The target is a secreted protein/lipoprotein from Streptomyces, and the sequence used here may be one domain of it.

Target sequence: MSQKVLVRKTYEAMWAEQMKAYRKANPAGTQLKQYAVLNALSLFEADLAHMRKHGTVIRGTLGHESTVTALNMVAKPPSATVSDCADLSKWTTIKVKTGAVIPLPKGQPLRYRATATAERWEGRWVITTYKTHGEQAC

Starting minibinder, 63 residues: MKRARLIKKLRVIKKKLKKYKNVSEKIKKKTLKLLREAGAIFEELSDEDKELVREVFMDYFKQ

Backbone model:
């Protein structure tokens, strides 16, 4: 299996775990920390904490069209870049207490660019940074 | 937390993780808190400090 395929599978596995966390606004009981580390983990955990403070959870899915755009196996550690067109069309935020739907912020495109970096740590890939480019529709 | 103090605390945690096969739950929670803080500023860190943070993360997950 190629390194690009392994990186993309890692990115997809991370999002599978983060979506489990979004459904309950909490990473407890997920394997998120096996796939997201450093900046990426900090970002996702802060987002979940914000949701807990505001009493919101996510229903539905986040769409992904991801590509590995760079791979550097001579870097120390080996690294890669992922570009993703994330899709909010089936994503719903709800208030836990009332079930009320919270609309997307004004100006939020339904499809937006996100980027991530990955590094190969002790024989496995992990996602080290994640950034949304929220004003950049795709 | 100030960067220099965060790095000093991570060096202390690294020593504990290497010295003890199994650290206490209190130490595990403190370690994760420090790693979250380091993650938020990771791209600003020196290469040496980045490597320290990577090593602590790796050791933490082996606990």
């Amino acid at each position: 299996m190629s390194q690009k395929v392994l990186v993309r599978k890692t990115y997809e596995a991370m999002w599978a775990e983060q979506m489990k966390a979004y459904r309950k606004a909490n990473p407890a009981g997920t394997q998120l920390k096996q796939y997201a580390v450093l900046n990426a983990l900090s970002l996702f955990e802060a987002d979940l904490a914000h949701m807990r403070k505001h009493g919101t959870v996510i229903r539905g899915t986040l769409g992904h069209e991801s590509t590995v755009t760079a791979l550097n196996m001579v870097a120390k550690p080996p690294s890669a870049t992922v570009s993703d067109c994330a899709d909010l069309s089936k994503w719903t935020t709800i208030k836990v207490k009332t079930g009320a739907v919270i609309p997307l912020p004004k100006g939020q495109p339904l499809r937006y660019r996100a980027t991530a970096t990955a590094e190969r740590w002790e024989g496995r890939w992990v996602i080290t940074t994640y950034k949304t480019h929220g004003e950049q529709a795709c | 937390m100030k960067r220099a103090r965060l790095i000093k605390k991570l060096r202390v945690i690294k020593k504990k993780l290497k010295k003890y096969k199994n650290v206490s739950e209190k130490i595990k929670k403190k370690t994760l808190k420090l790693l979250r803080e380091a993650g938020a500023i990771f791209e600003e860190l020196s290469d040496e400090d980045k490597e320290l943070v990577r090593e602590v993360f790796m050791d933490y997950f082996k606990q």

The site combines a mostly helical stretch of the target, from K33 to E45, with strand residues E119, W121 and T129 and loop residues P77 and E122. Target V37, L38, L41 and W121 offer nonpolar surface, while the glutamates offer negative charge. The starting binder meets the site with L32, R36, F42 and E43 from helix 2, and with R54, F57, M58, F61 and K62 from helix 3. Nothing here is measured: all structures and effects on binding are a model's predictions.

## Trial 1: R to N at position 36

Following mutation of R to N at position 36, in binder helix 2, predicted binding is enhanced over the starting design. R36 packs against target E45, forms a salt bridge with it, and makes a backbone hydrogen bond to target S42. N36 keeps the bond to S42 and engages E45 through a hydrogen bond instead. A compact polar group may suit this spot better than a long, flexible, charged one. The variant becomes the working design.

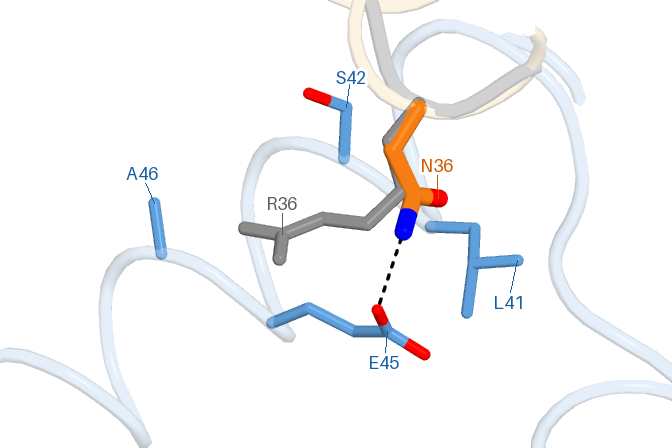
R to N at position 36, with the old side chain in gray, the new one in orange, and target L41, S42, E45 and A46 in blue. Throughout, dashed lines are the polar contacts of just the one model drawn; only those that persist from model to model count as bonds in the text.

## Trial 2: F to Y at position 61

The variant with F to Y at position 61, in helix 3, is predicted to keep roughly the affinity of the working design. Both rings lie against target K33 and V37, and tyrosine adds a hydrogen bond to the K33 backbone. That bond may only repay the cost of taking the hydroxyl out of water. The mutation is not kept.

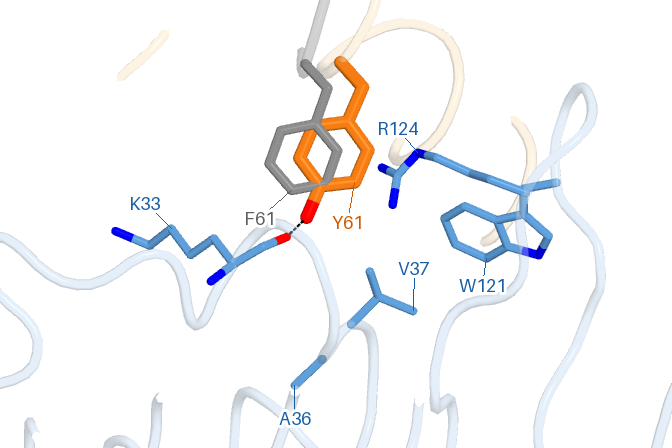
F to Y at position 61, beside target K33, V37, W121 and R124.

## Trial 3: F to Y at position 57

Versus the working design, Y in place of F at position 57 binds worse in the model. From helix 3, F57 contacts target V37, L38, L41 and W121. Tyrosine loses L41 while keeping the rest, which suggests that its hydroxyl fits poorly among these nonpolar side chains and displaces the ring. F57 stays.

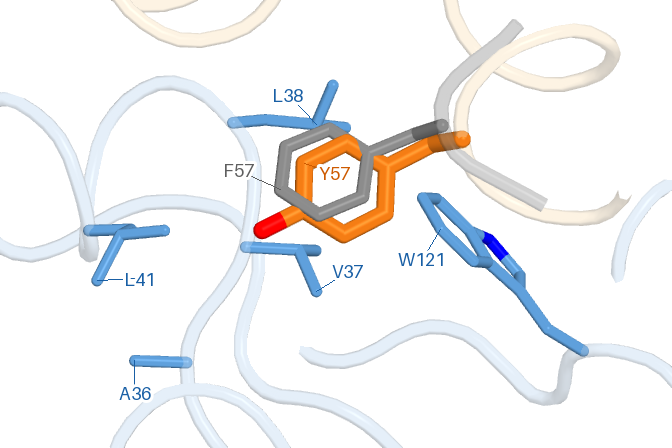
F to Y at position 57, among target V37, L38, L41 and W121.

## Trial 4: M to T at position 58

With M to T at position 58, the binder is expected to bind less tightly. M58, in helix 3, rests against target W121 and E122. The threonine variant cannot be placed reliably, so its contacts are unknown. A shorter, more polar side chain plausibly covers the tryptophan less well, and the mutation is dropped.

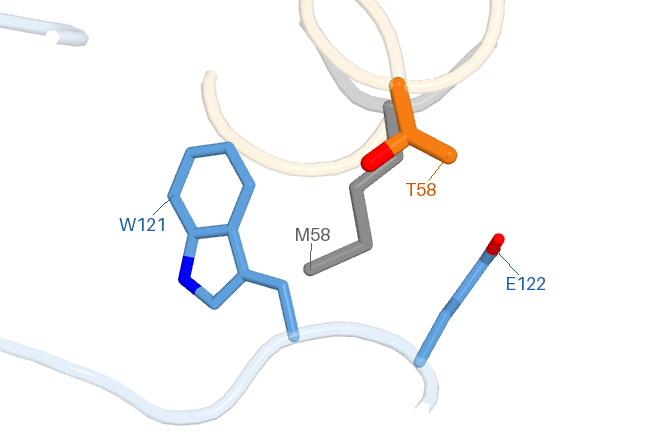
M to T at position 58, next to target W121 and E122.

## Trial 5: F to N at position 42

Our model suggests that F to N at position 42 severely hinders recognition of the target. F42 extends from helix 2 onto target L38, whereas the asparagine variant yields no dependable arrangement. The likely cost is the loss of a large hydrophobic surface that a small amide cannot replace. F42 is retained.

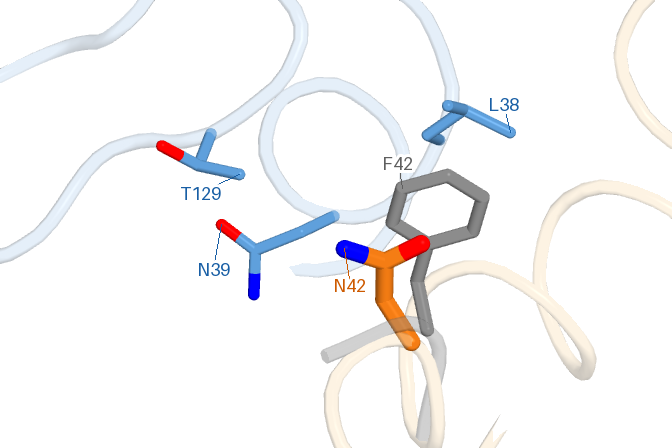
F to N at position 42, near target L38, N39 and T129.

## Trial 6: F to L at position 42

The mutation F to L at position 42 is classified by the model as affinity-reducing. Leucine still touches target L38, as phenylalanine does, but the hydrogen bond from binder N36 to target E45 disappears. The penalty is smaller than with asparagine, suggesting that hydrophobicity supplies part of what this position needs and the ring's size or shape supplies more. The working design is unchanged.

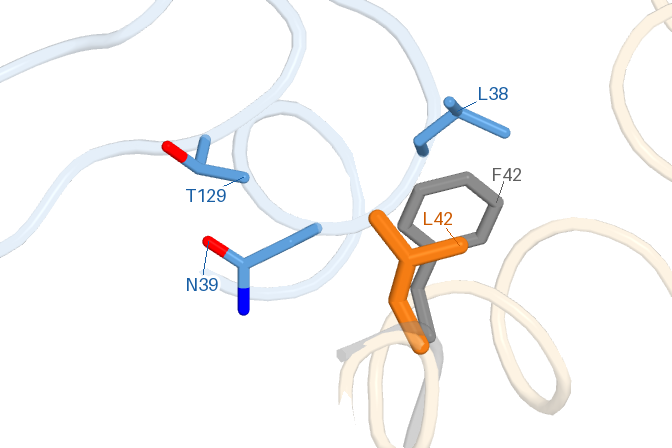
F to L at position 42, with target L38, N39 and T129.

## Trial 7: R to K at position 54

Following mutation of R to K at position 54, computed binding is reduced. R54, in helix 3, lies against target P77 and W121 and forms a salt bridge with target E119. The lysine variant keeps the charge, but its placement is uncertain. Charge alone thus seems insufficient, and arginine's flat guanidinium group may be better at combining ion pairing with packing. R54 stays.

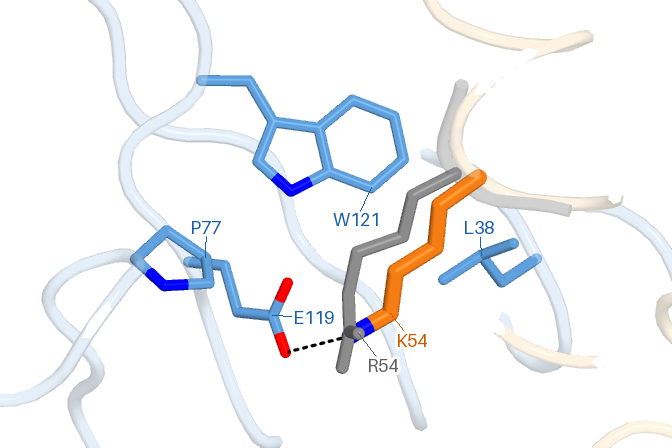
R to K at position 54, near target L38, P77, E119 and W121.

## Trial 8: F to V at position 57

The variant with F to V at position 57 is predicted to lose affinity. The model gives no trustworthy picture of its contacts. Valine is nonpolar, but it is probably too short to span target V37, L38, L41 and W121 as the phenyl ring does. The mutation is set aside.

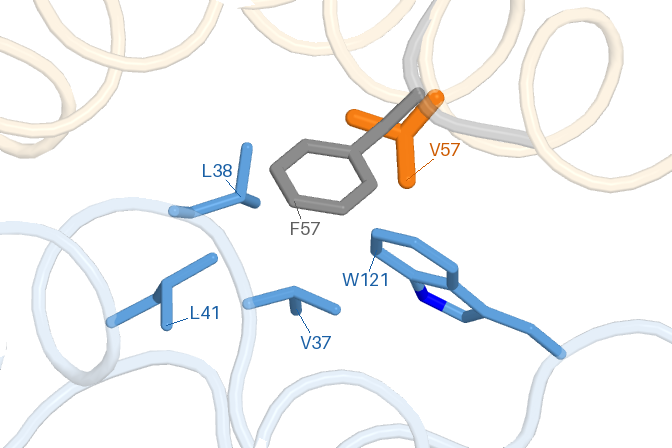
F to V at position 57, facing target V37, L38, L41 and W121.

## Trial 9: M to I at position 58

Versus the working design, the variant with M to I at position 58 is predicted to bind better. Isoleucine keeps methionine's contacts with target W121 and E122. Elsewhere, binder F61 gains contact with target Q34, and binder N36 loses its hydrogen bond to target E45.

These shifts do not clearly explain the gain, though isoleucine may offer similar nonpolar cover with less flexibility to lose on binding. Threonine is also beta-branched and fares worse, so branching alone is an unlikely cause. I58 joins N36 in the working design.

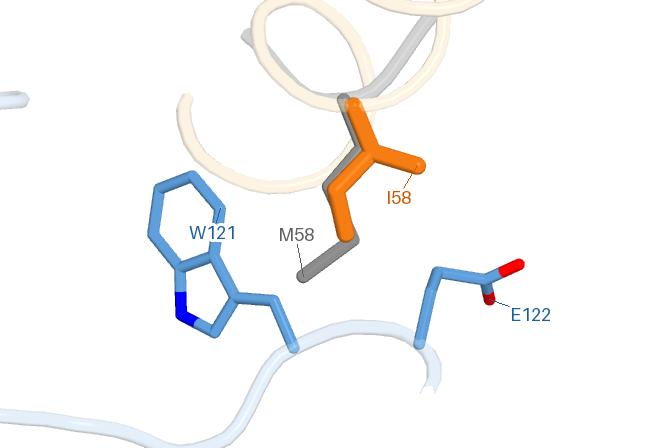
M to I at position 58, beside target W121 and E122.

## Trial 10: N to G at position 36

With N to G at position 36, the binder is expected to bind far less tightly. Both residues make the backbone hydrogen bond to target S42, so the contacts do not account for the drop. Glycine's backbone freedom may destabilize this part of helix 2. N36 is kept.

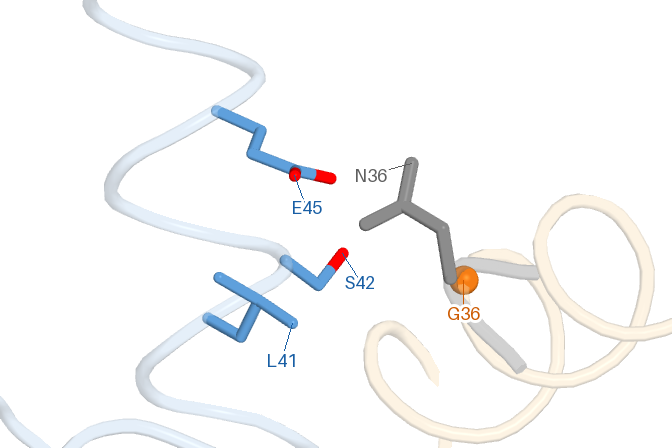
N to G at position 36, near target L41, S42 and E45.

## Trial 11: F to Q at position 61

Our model suggests that F to Q at position 61 greatly enhances recognition of the target. In the working design, F61 touches target K33, Q34, V37 and W121. Glutamine keeps only the packing against Q34, but adds a hydrogen bond to the K33 backbone, a backbone hydrogen bond with Q34 and a hydrogen bond to target R124. Binder Y60 also comes to rest on target K33.

An amide can both donate and accept hydrogen bonds, which appears to suit this polar part of the site. Tyrosine reaches the K33 backbone in trial 2 without clear benefit, so the wider network probably matters more than that bond alone. Q61 is carried forward with N36 and I58.

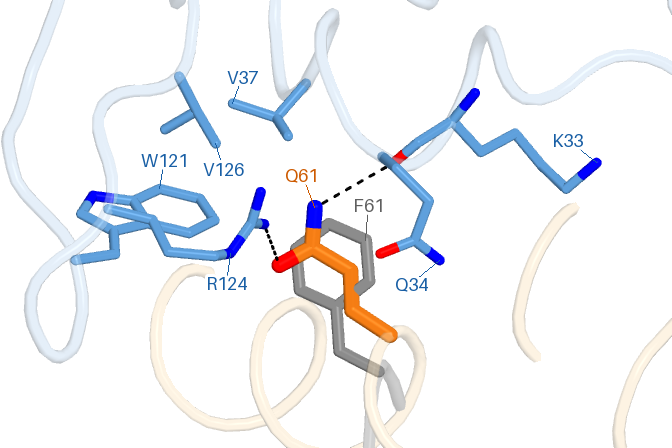
F to Q at position 61, among target K33, Q34, V37, W121 and R124.

## Trial 12: D to E at position 59

The mutation D to E at position 59 is classified by the model as roughly affinity-neutral. Neither residue makes a lasting contact with the target from this spot in helix 3. With the charge conserved, the extra methylene presumably changes little. D59 remains.

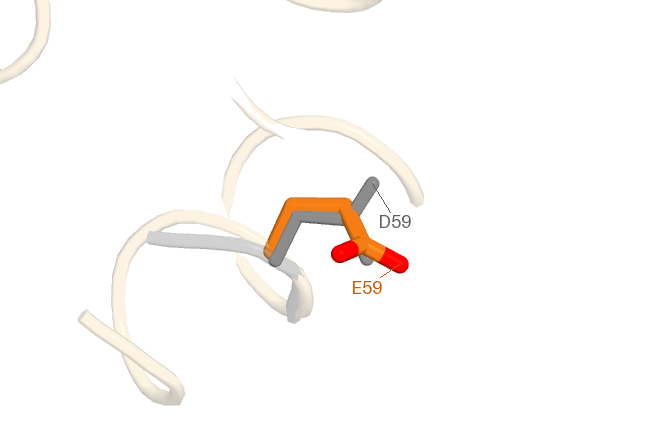
D to E at position 59, with no target residue close enough to be drawn.

## Trial 13: R to M at position 54

Following mutation of R to M at position 54, predicted binding is sharply reduced. The variant has no well-defined bound position. Methionine could in principle pack against target P77 and W121, but it cannot replace the salt bridge to target E119. Together with the lysine result, this suggests that both the charge and the shape of arginine count, and R54 is retained.

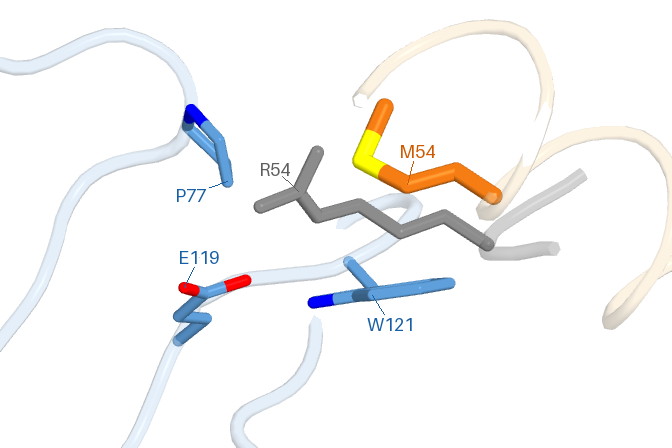
R to M at position 54, with target P77, E119 and W121.

## Trial 14: F to V at position 57, revisited

The variant with F to V at position 57, now made alongside I58 and Q61, is predicted to lose a great deal of affinity. Here F57 contacts target V37, L41 and W121, while valine reaches only V37 and W121. Tyrosine also loses L41, which supports the inference that this position must cover the breadth of the nonpolar patch. F57 again stays.

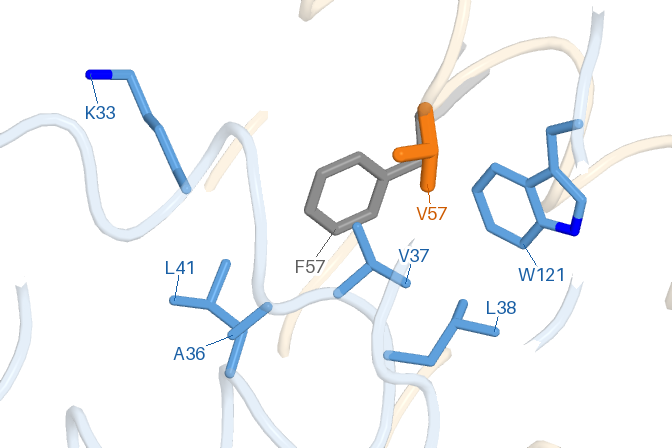
F to V at position 57, near target K33, V37, L38, L41 and W121.

## Trial 15: L to K at position 32

Versus the working design, the variant with L to K at position 32 binds far worse in the model. L32, in helix 2, lies against target K33, whereas lysine forms a salt bridge with target E45. Binder F57 regains target L38, but binder Y60 loses target K33, and binder Q61 loses its packing and backbone hydrogen bond with target Q34.

Placing a positive charge near target K33 may unsettle this end of the interface at a cost that the new salt bridge cannot repay. The mutation is not kept.

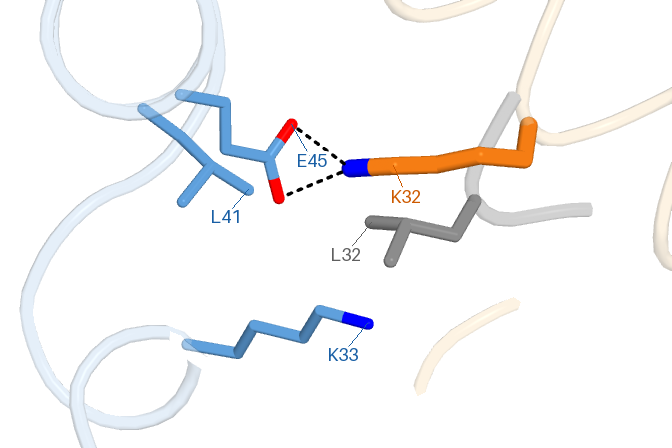
L to K at position 32, beside target K33, L41 and E45.

## Trial 16: L to F at position 32

With L to F at position 32, the binder is expected to bind about as tightly as the working design. Phenylalanine gives up leucine's contact with target K33 and settles against target L41 and E45, apparently an even trade. Losing that K33 contact is therefore unlikely to explain the lysine result by itself. L32 stays.

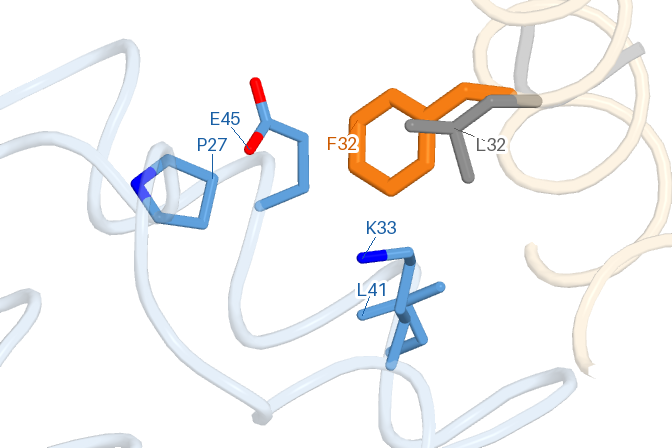
L to F at position 32, near target P27, K33, L41 and E45.

## The final design

The best design is the one from trial 11, which carries R to N at position 36, M to I at position 58 and F to Q at position 61. It is predicted to bind far better than the starting design, and its interface is modelled with confidence.

Final sequence: MKRARLIKKLRVIKKKLKKYKNVSEKIKKKTLKLLNEAGAIFEELSDEDKELVREVFIDYQKQ

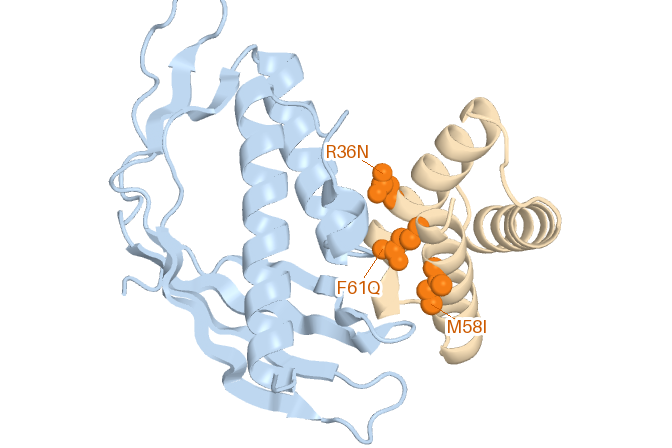
The whole final complex, with the target in pale blue, the binder in pale orange, and the side chains that differ from the start as orange spheres.

## What the target wants from a binder

The predictions favor a hydrophobic center with well-matched polar contacts around it. In the center, they prefer phenylalanine at binder position 57 across target V37, L41 and W121, phenylalanine at 42 on target L38, and isoleucine at 58 against target W121 and E122.

Around it, they favor arginine at binder position 54 to pair with target E119 while packing against P77 and W121. Amides do best at 36, where asparagine sits by target S42, and at 61, where glutamine bonds with target K33, Q34 and R124 and gives the largest predicted gain. Position 32 accepts leucine or phenylalanine, and position 59 either acidic residue. Binder Y60 on target K33 and the salt bridge from binder K62 to target E122 complete the interface, though neither position is varied.

The predictions argue against smaller or more polar side chains at 42 and 57, threonine at 58, lysine or methionine at 54, glycine at 36 and lysine at 32. They also suggest that an added hydrogen bond or salt bridge is no guarantee of tighter binding, and should be weighed against the contacts it displaces.